# Shaping a minibinder against a 3CxxC-type domain protein

The starting design was a helical minibinder of 71 residues, modelled against a 3CxxC-type domain-containing protein from Percomorphaceae. Every structure and outcome described here reflects a computer prediction of the interface, and none was measured in a laboratory.

Target sequence: FKTDLRWAPSLWRDTFVELLDDELAHGDDWFLNFNYTLTDKISQEEKKRGLKVFQSHTHGKFQCQRCRRFWSSAHVSVLFHYRLRKKRGIVVMRPFGQACLDCKGRFTLPFFSKEDVEKVLLKLFSKIRKNCYGEHDEDDEPPPSERVVFTKPHVSELCEACQQGTCSQRDDP

Starting binder: MSELDELFEELVDAAEDSDIPYAKQVNRIIEDYYETGDPELAIRRLREVLPQVGNPEFRRIIEAMIRVLQQ

Folding the sequences together gives this model.
Amino acid sequence: FKTDLRWAPSLWRDTFVELLDDELAHGDDWFLNFNYTLTDKISQEEKKRGLKVFQSHTHGKFQCQRCRRFWSSAHVSVLFHYRLRKKRGIVVMRPFGQACLDCKGRFTLPFFSKEDVEKVLLKLFSKIRKNCYGEHDEDDEPPPSERVVFTKPHVSELCEACQQGTCSQRDDP
Amino acid sequence: MSELDELFEELVDAAEDSDIPYAKQVNRIIEDYYETGDPELAIRRLREVLPQVGNPEFRRIIEAMIRVLQQ
């Protein structure tokens, strides 16, 4: 079983394509793209055009490009913008990097197991079904209750992980 | 660096139904470019798409992508 040991957008794209037909059975075309400057803030005009935001946290690993040290984090942020318009959906994602504690240089992008990518994308597809198609999944575990209500910690984590910015938490319509 | 990504979003917005297979091809070309770092191959592949597309706005955006890759 292969594990990619560096940031691999193809892992996310291939997993997205593998899951797409099972998770979104509406006949619409969906694309995944990457934008490494994406933020959690969207304008009112973008909201009116149907743009939505989803941020998830998952386990990820890093390797310093300078000293080659590895580290893991259970709080790697991945941010998504998504919209459905005229039977065409776009998902744009950004993973957030971290810096090596010893070298403190540039941010390194994370690498993920396929299992973690699948979990995040399944959550994303659940959001797409709910917010773009009006479907409510009984099968989703409620995120329950969920120890993960992060309004304030979430903002702090973004600042550390993203270099900038404060995330305003908001409810999906 | 993210200029191609923004252009791809515009491409999907401008696409008509008949353009969707070409949008999928362009998506793949961009991702292969990010993995290979070969702008000349990406430009060649984009130029192979252009004559197959009649939609002027879709073509203009592909031409803008080529311009970005030439920088």

The binder lay with its first two helices against a group of target strands and a neighbouring helix. From binder helix 1, F8 and V12 packed against target F31, with V12 also reaching target R88 and I90, while D13 formed a salt bridge with target R83. Binder helix 2 approached target F31 from another side through I20, A23, K24 and N27. Farther along that helix, binder E31 and E35 met R13 and S10 of the target's helix.

Each design below carried one mutation in the binder and was compared with its parent, the best design up to that point.

## The N-terminus and the surface around target F31

The M1N mutation left predicted binding essentially unchanged. Neither methionine nor asparagine held a steady contact with the target from this loop position at the start of the chain. Elsewhere, binder I20 lost its packing on target F31 and binder E35 its hydrogen bond to target S10, at no evident cost. The starting design remained the parent.

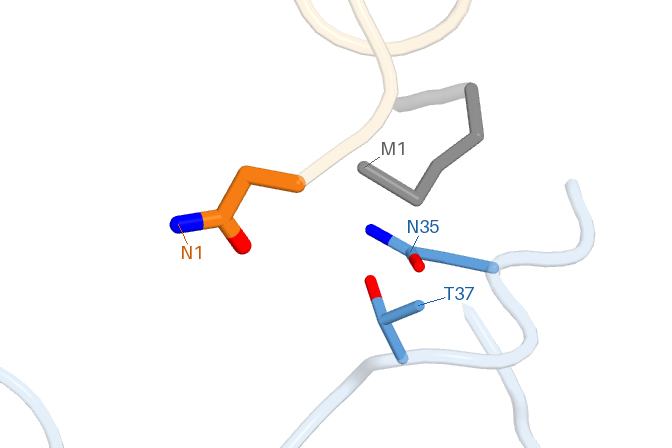
M1N near target N35 and T37, with the old binder laid onto the new pose; the old side chain is gray, the new one orange and the target's residues blue. Here and below, any dashes link polar atoms that lie close in one sampled model; the discussion ignores those that don't recur across predictions.

F8L, in helix 1, was predicted to weaken binding greatly. The parent's phenylalanine had packed against target F31 and N33, whereas the leucine design could not be placed on the target with confidence. Leucine is also hydrophobic, but it is smaller and has no flat aromatic face. The site probably needed the size or shape of the ring, and the mutation was discarded.

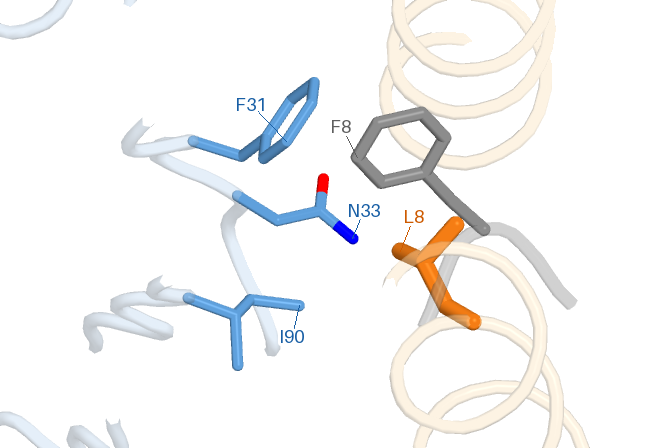
F8L, shown with target F31, N33 and I90.

With K24Q, in helix 2, predicted binding stayed about level. Lysine had formed a salt bridge with target D29 and packed against target F31. Glutamine gave up the salt bridge but kept the packing, which suggested that the hydrocarbon stem of the side chain mattered more than its charged tip. Having gained nothing, the design did not replace the parent.

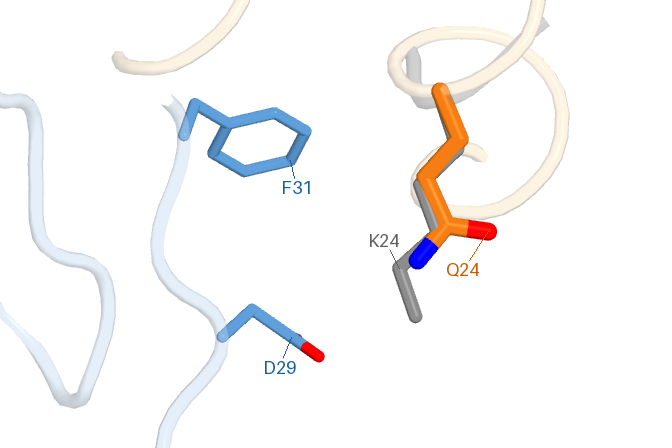
K24Q beside target D29 and F31.

The V12D design was a far poorer predicted binder. Valine in helix 1 had rested against target F31, R88 and I90, and with aspartate there was no reliable binding pose. A carboxylate pressed against an aromatic ring and an isoleucine must shed water while receiving little in return. That penalty plausibly outweighed any attraction to target R88, and valine was retained.

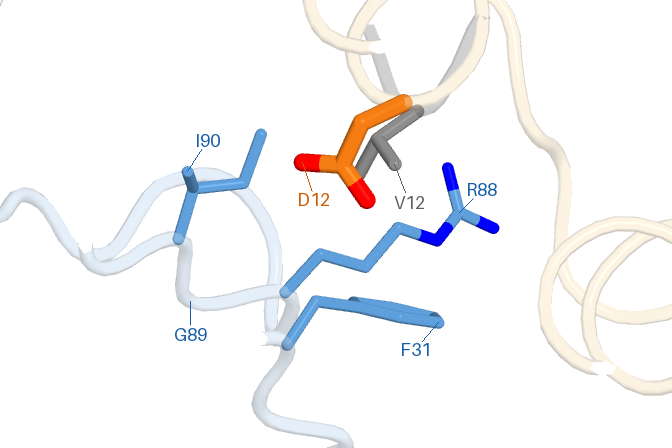
V12D with target F31, R88, G89 and I90, the variant laid onto the earlier design's pose.

## Helix 2 along the target's strands and helix

Reversing a charge with E31K was predicted to weaken binding. The binder's glutamate had packed against target R13 and formed a salt bridge with it. The lysine design yielded no trustworthy pose, so its contacts could not be read. Repulsion was a likely cause, since the mutation put a positive charge by that arginine, with binder R28 already close. The parent was kept.

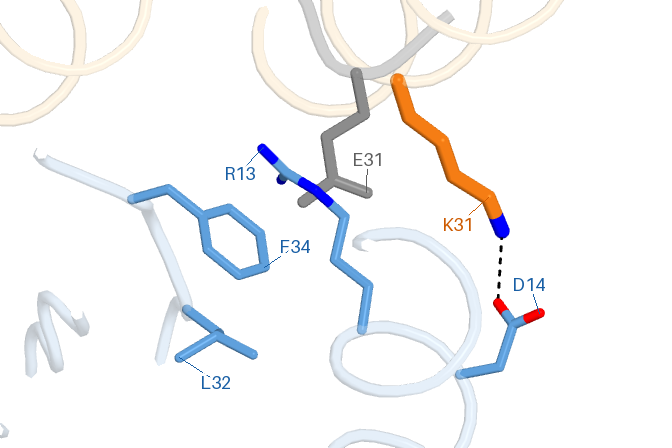
E31K among target R13, D14, L32 and F34.

K24N produced a much poorer predicted binder and was also set aside. In place of lysine's contacts with target D29 and F31, the model found no arrangement it could support. The earlier glutamine had lost the charge without harm, so charge alone could not account for this result. Asparagine is one methylene shorter than glutamine and less favorable in a helix. It may have failed to cover target F31, unsettled helix 2, or both.

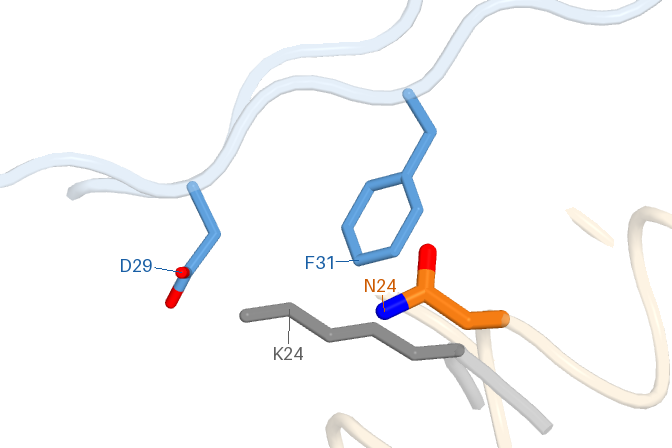
K24N beside target D29 and F31.

E31F was predicted to strengthen binding. The salt bridge to target R13 disappeared, but the new ring still packed against that arginine and also reached target P9, S10 and F34. Binder F8 lost contact with target N33, and binder I20 with target F31. The gain suggested that covering this partly nonpolar patch was worth more than an ion pair, which must compete with water. This design became the parent.

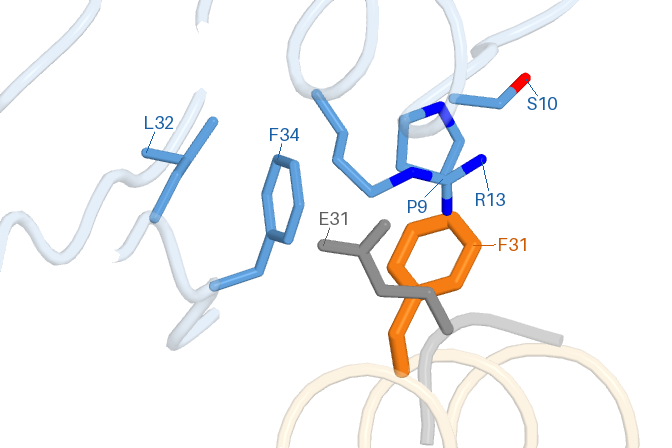
E31F, shown with target P9, S10, R13, L32 and F34.

## The two ends of helix 2

Adding D17P gave a better predicted binder. Aspartate, near the start of helix 2, had formed a salt bridge with target R88, which proline only grazed. Elsewhere, binder E9 gained packing on target R83, and the binder's F31 exchanged its contact with target S10 for contacts with L32 and N33.

The local contacts did not explain the improvement. Proline restricts the backbone and is often well accommodated at the beginning of a helix, so it may have steadied the way the two helices met the target. D17P was carried forward together with the phenylalanine at binder position 31.

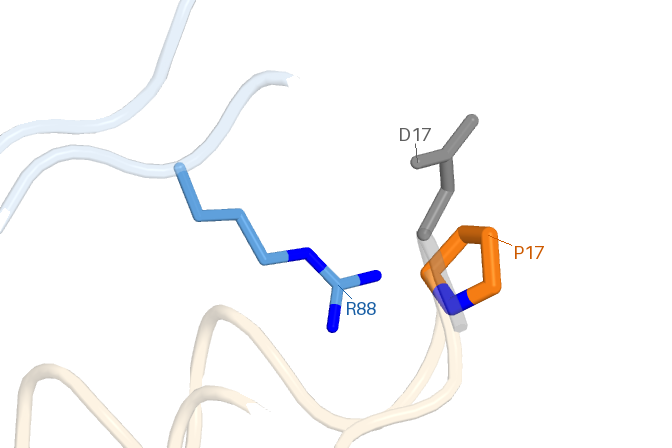
D17P next to target R88.

The binder mutation F31T was predicted to strengthen binding by a large margin. Phenylalanine had spread across target P9, R13, L32, N33 and F34. Threonine kept only the packing on F34 and made a hydrogen bond to R13, while binder E35 gained contact with target A8.

A smaller footprint thus proved the better one in the model. Threonine carries a methyl group suited to an aromatic neighbour and a hydroxyl suited to an arginine, and its compactness may have let the helix settle more comfortably. The new parent contained P17 and T31.

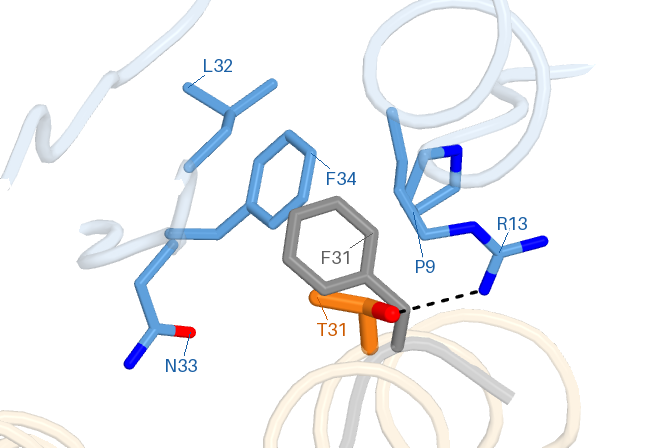
Binder F31T among target P9, R13, L32, N33 and F34.

## The margins of the interface

S2A made no appreciable difference to predicted binding. Serine, at the start of helix 1, had only brushed target N35 and T37, and alanine made no lasting contact. As at position 1, the side chain appeared to contribute little, and the parent stood.

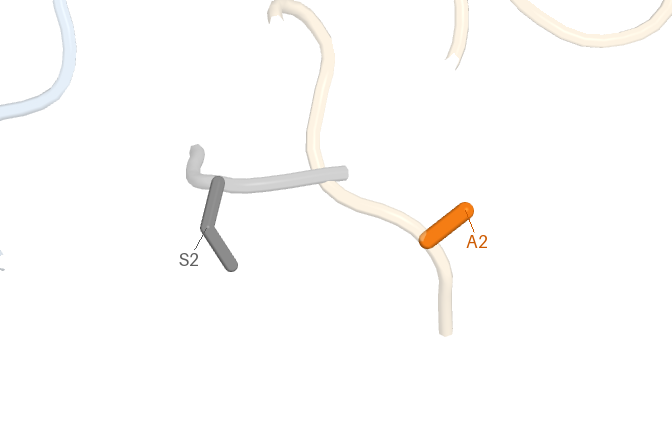
S2A, with the old binder laid onto the new pose and no target residue close enough to be drawn.

The E35K design was a poorer predicted binder than its parent. Glutamate, late in helix 2, had packed against target A8 and P9 and hydrogen-bonded to the side chain and backbone of target S10. Lysine kept the P9 contact but bonded to the backbone of target W7 instead. New packing of binder F8 on target N33 and binder Y34 on target Y36 did not make up the difference.

The first turn of a helix, where target S10 lay, exposes backbone NH groups that welcome a carboxylate. Lysine cannot accept such hydrogen bonds, which probably explained the loss. Glutamate was retained.

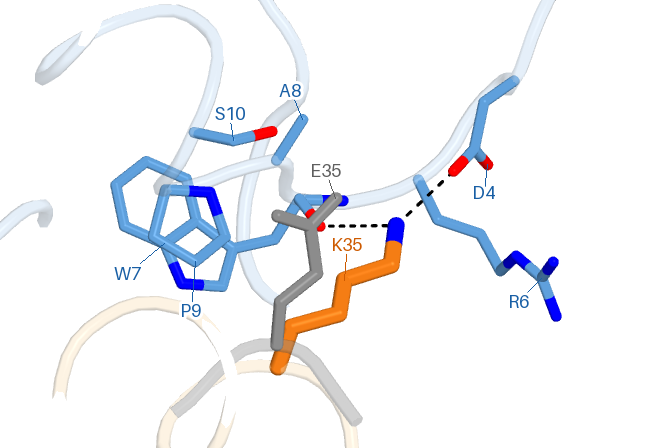
E35K near target D4, R6, W7, A8, P9 and S10.

Predicted binding was about the same after E16H, in the loop between helices 1 and 2. Glutamate and histidine each made only glancing contact with target R88. Binder Y34 gained packing on target Y36, while binder E9 lost its packing on target R83 and its salt bridge to R85, and binder D13 lost its salt bridge to R83. These shifts had little net effect, and the parent was unchanged.

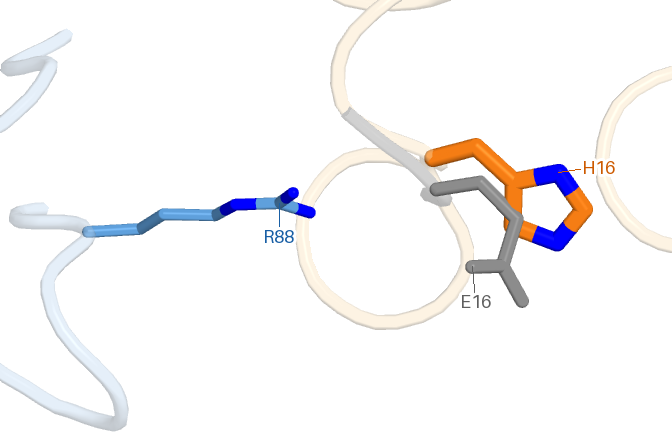
E16H next to target R88.

## Helix 1 and the target's arginines

Shortening a side chain with E9D was neutral for predicted binding. Glutamate had packed against target R83 and I90 and formed salt bridges with target R83 and R85. Aspartate preserved the salt bridges and the I90 contact, losing only the packing on R83. The position seemed tolerant of a shorter reach, but the design offered no advantage and was not kept.

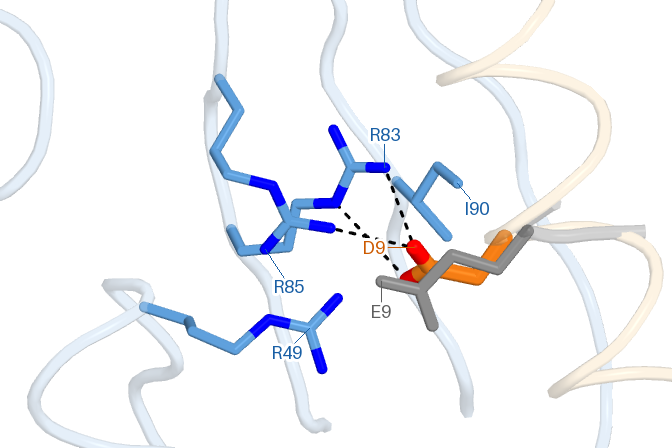
E9D with target R49, R83, R85 and I90.

E9K likewise gave a comparable predicted binder. Lysine lost the salt bridges and the packing on target R83 but still lay against target I90, and binder F8 regained contact with target N33. All three residues tried at position 9 shared the I90 contact, whereas their charge appeared to matter little. The parent kept its glutamate.

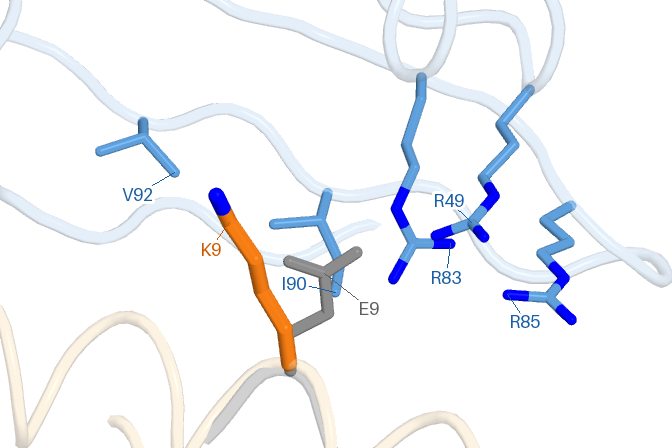
E9K with target R49, R83, R85, I90 and V92.

## The middle of helix 2

T31Y was predicted to weaken binding severely. Tyrosine packed against target R13 and F34 and hydrogen-bonded to the backbone of target L32. Threonine's hydrogen bond to R13 was lost, however, as was the packing of binder E35 on target A8.

That A8 contact had appeared when threonine replaced phenylalanine and vanished when a ring returned. Although a ring had improved on glutamate, both aromatic residues fell well short of threonine, perhaps because their bulk hindered the seating of the helix. T31 stayed.

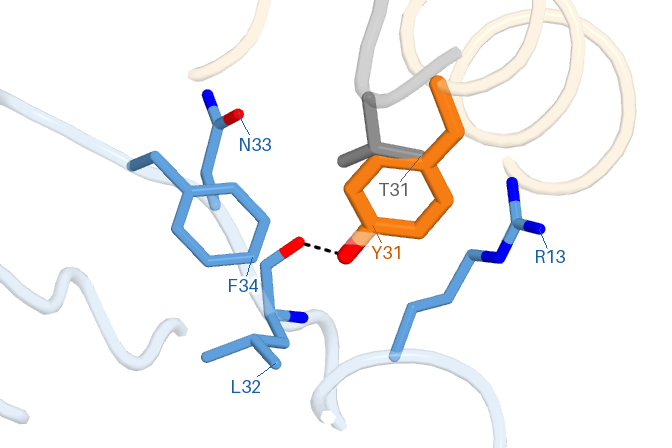
T31Y among target R13, L32, N33 and F34.

N27S neither strengthened nor weakened predicted binding to any clear degree. Asparagine had packed against target F31 and hydrogen-bonded to the backbone of target L32, whereas the shorter serine scarcely reached either. Meanwhile binder F8, I20 and Y34 gained packing on target N33, F31 and Y36, respectively, which may have offset the loss. The mutation was not adopted.

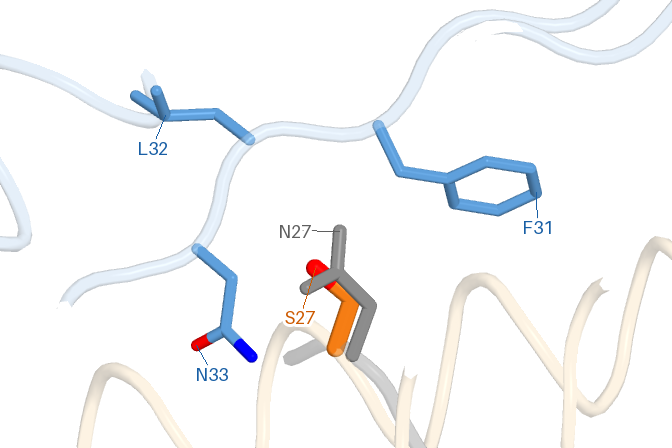
N27S beside target F31, L32 and N33.

## What the target favors

The best design overall was the one produced by F31T. It differed from the start by D17P and E31T, had a confidently modelled interface, and was a far better predicted binder.

Final binder: MSELDELFEELVDAAEPSDIPYAKQVNRIITDYYETGDPELAIRRLREVLPQVGNPEFRRIIEAMIRVLQQ

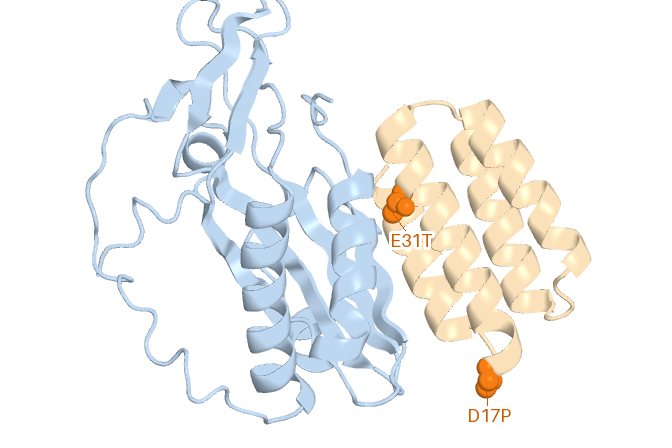
The whole final complex, with the target in pale blue, the binder in pale orange and the side chains that differ from the start as orange spheres.

The predictions favored close, largely nonpolar packing around target F31. This called for an aromatic ring at binder position 8, a hydrophobic residue such as valine at 12, and a long side chain, lysine or glutamine, at 24. Leucine at 8, aspartate at 12 and asparagine at 24 were the substitutions to avoid. Binder I20 and A23 also lay against this surface but were never varied.

At the target's helix, the predictions favored a compact threonine at binder position 31, hydrogen-bonding to target R13 and packing on target F34, over charged or aromatic residues. Position 35 was best served by glutamate accepting hydrogen bonds from target S10, and lysine was unfavorable at both positions. Proline was preferred to aspartate at 17, possibly for its effect on the backbone.

Binder positions 1, 2, 9, 16 and 27 tolerated the mutations tried, and the salt bridges made from positions 9, 17, 24 and 31 could each be given up. On this target, the predictions rewarded side chains of fitting size and well-placed hydrogen bonds more than they rewarded charge pairs.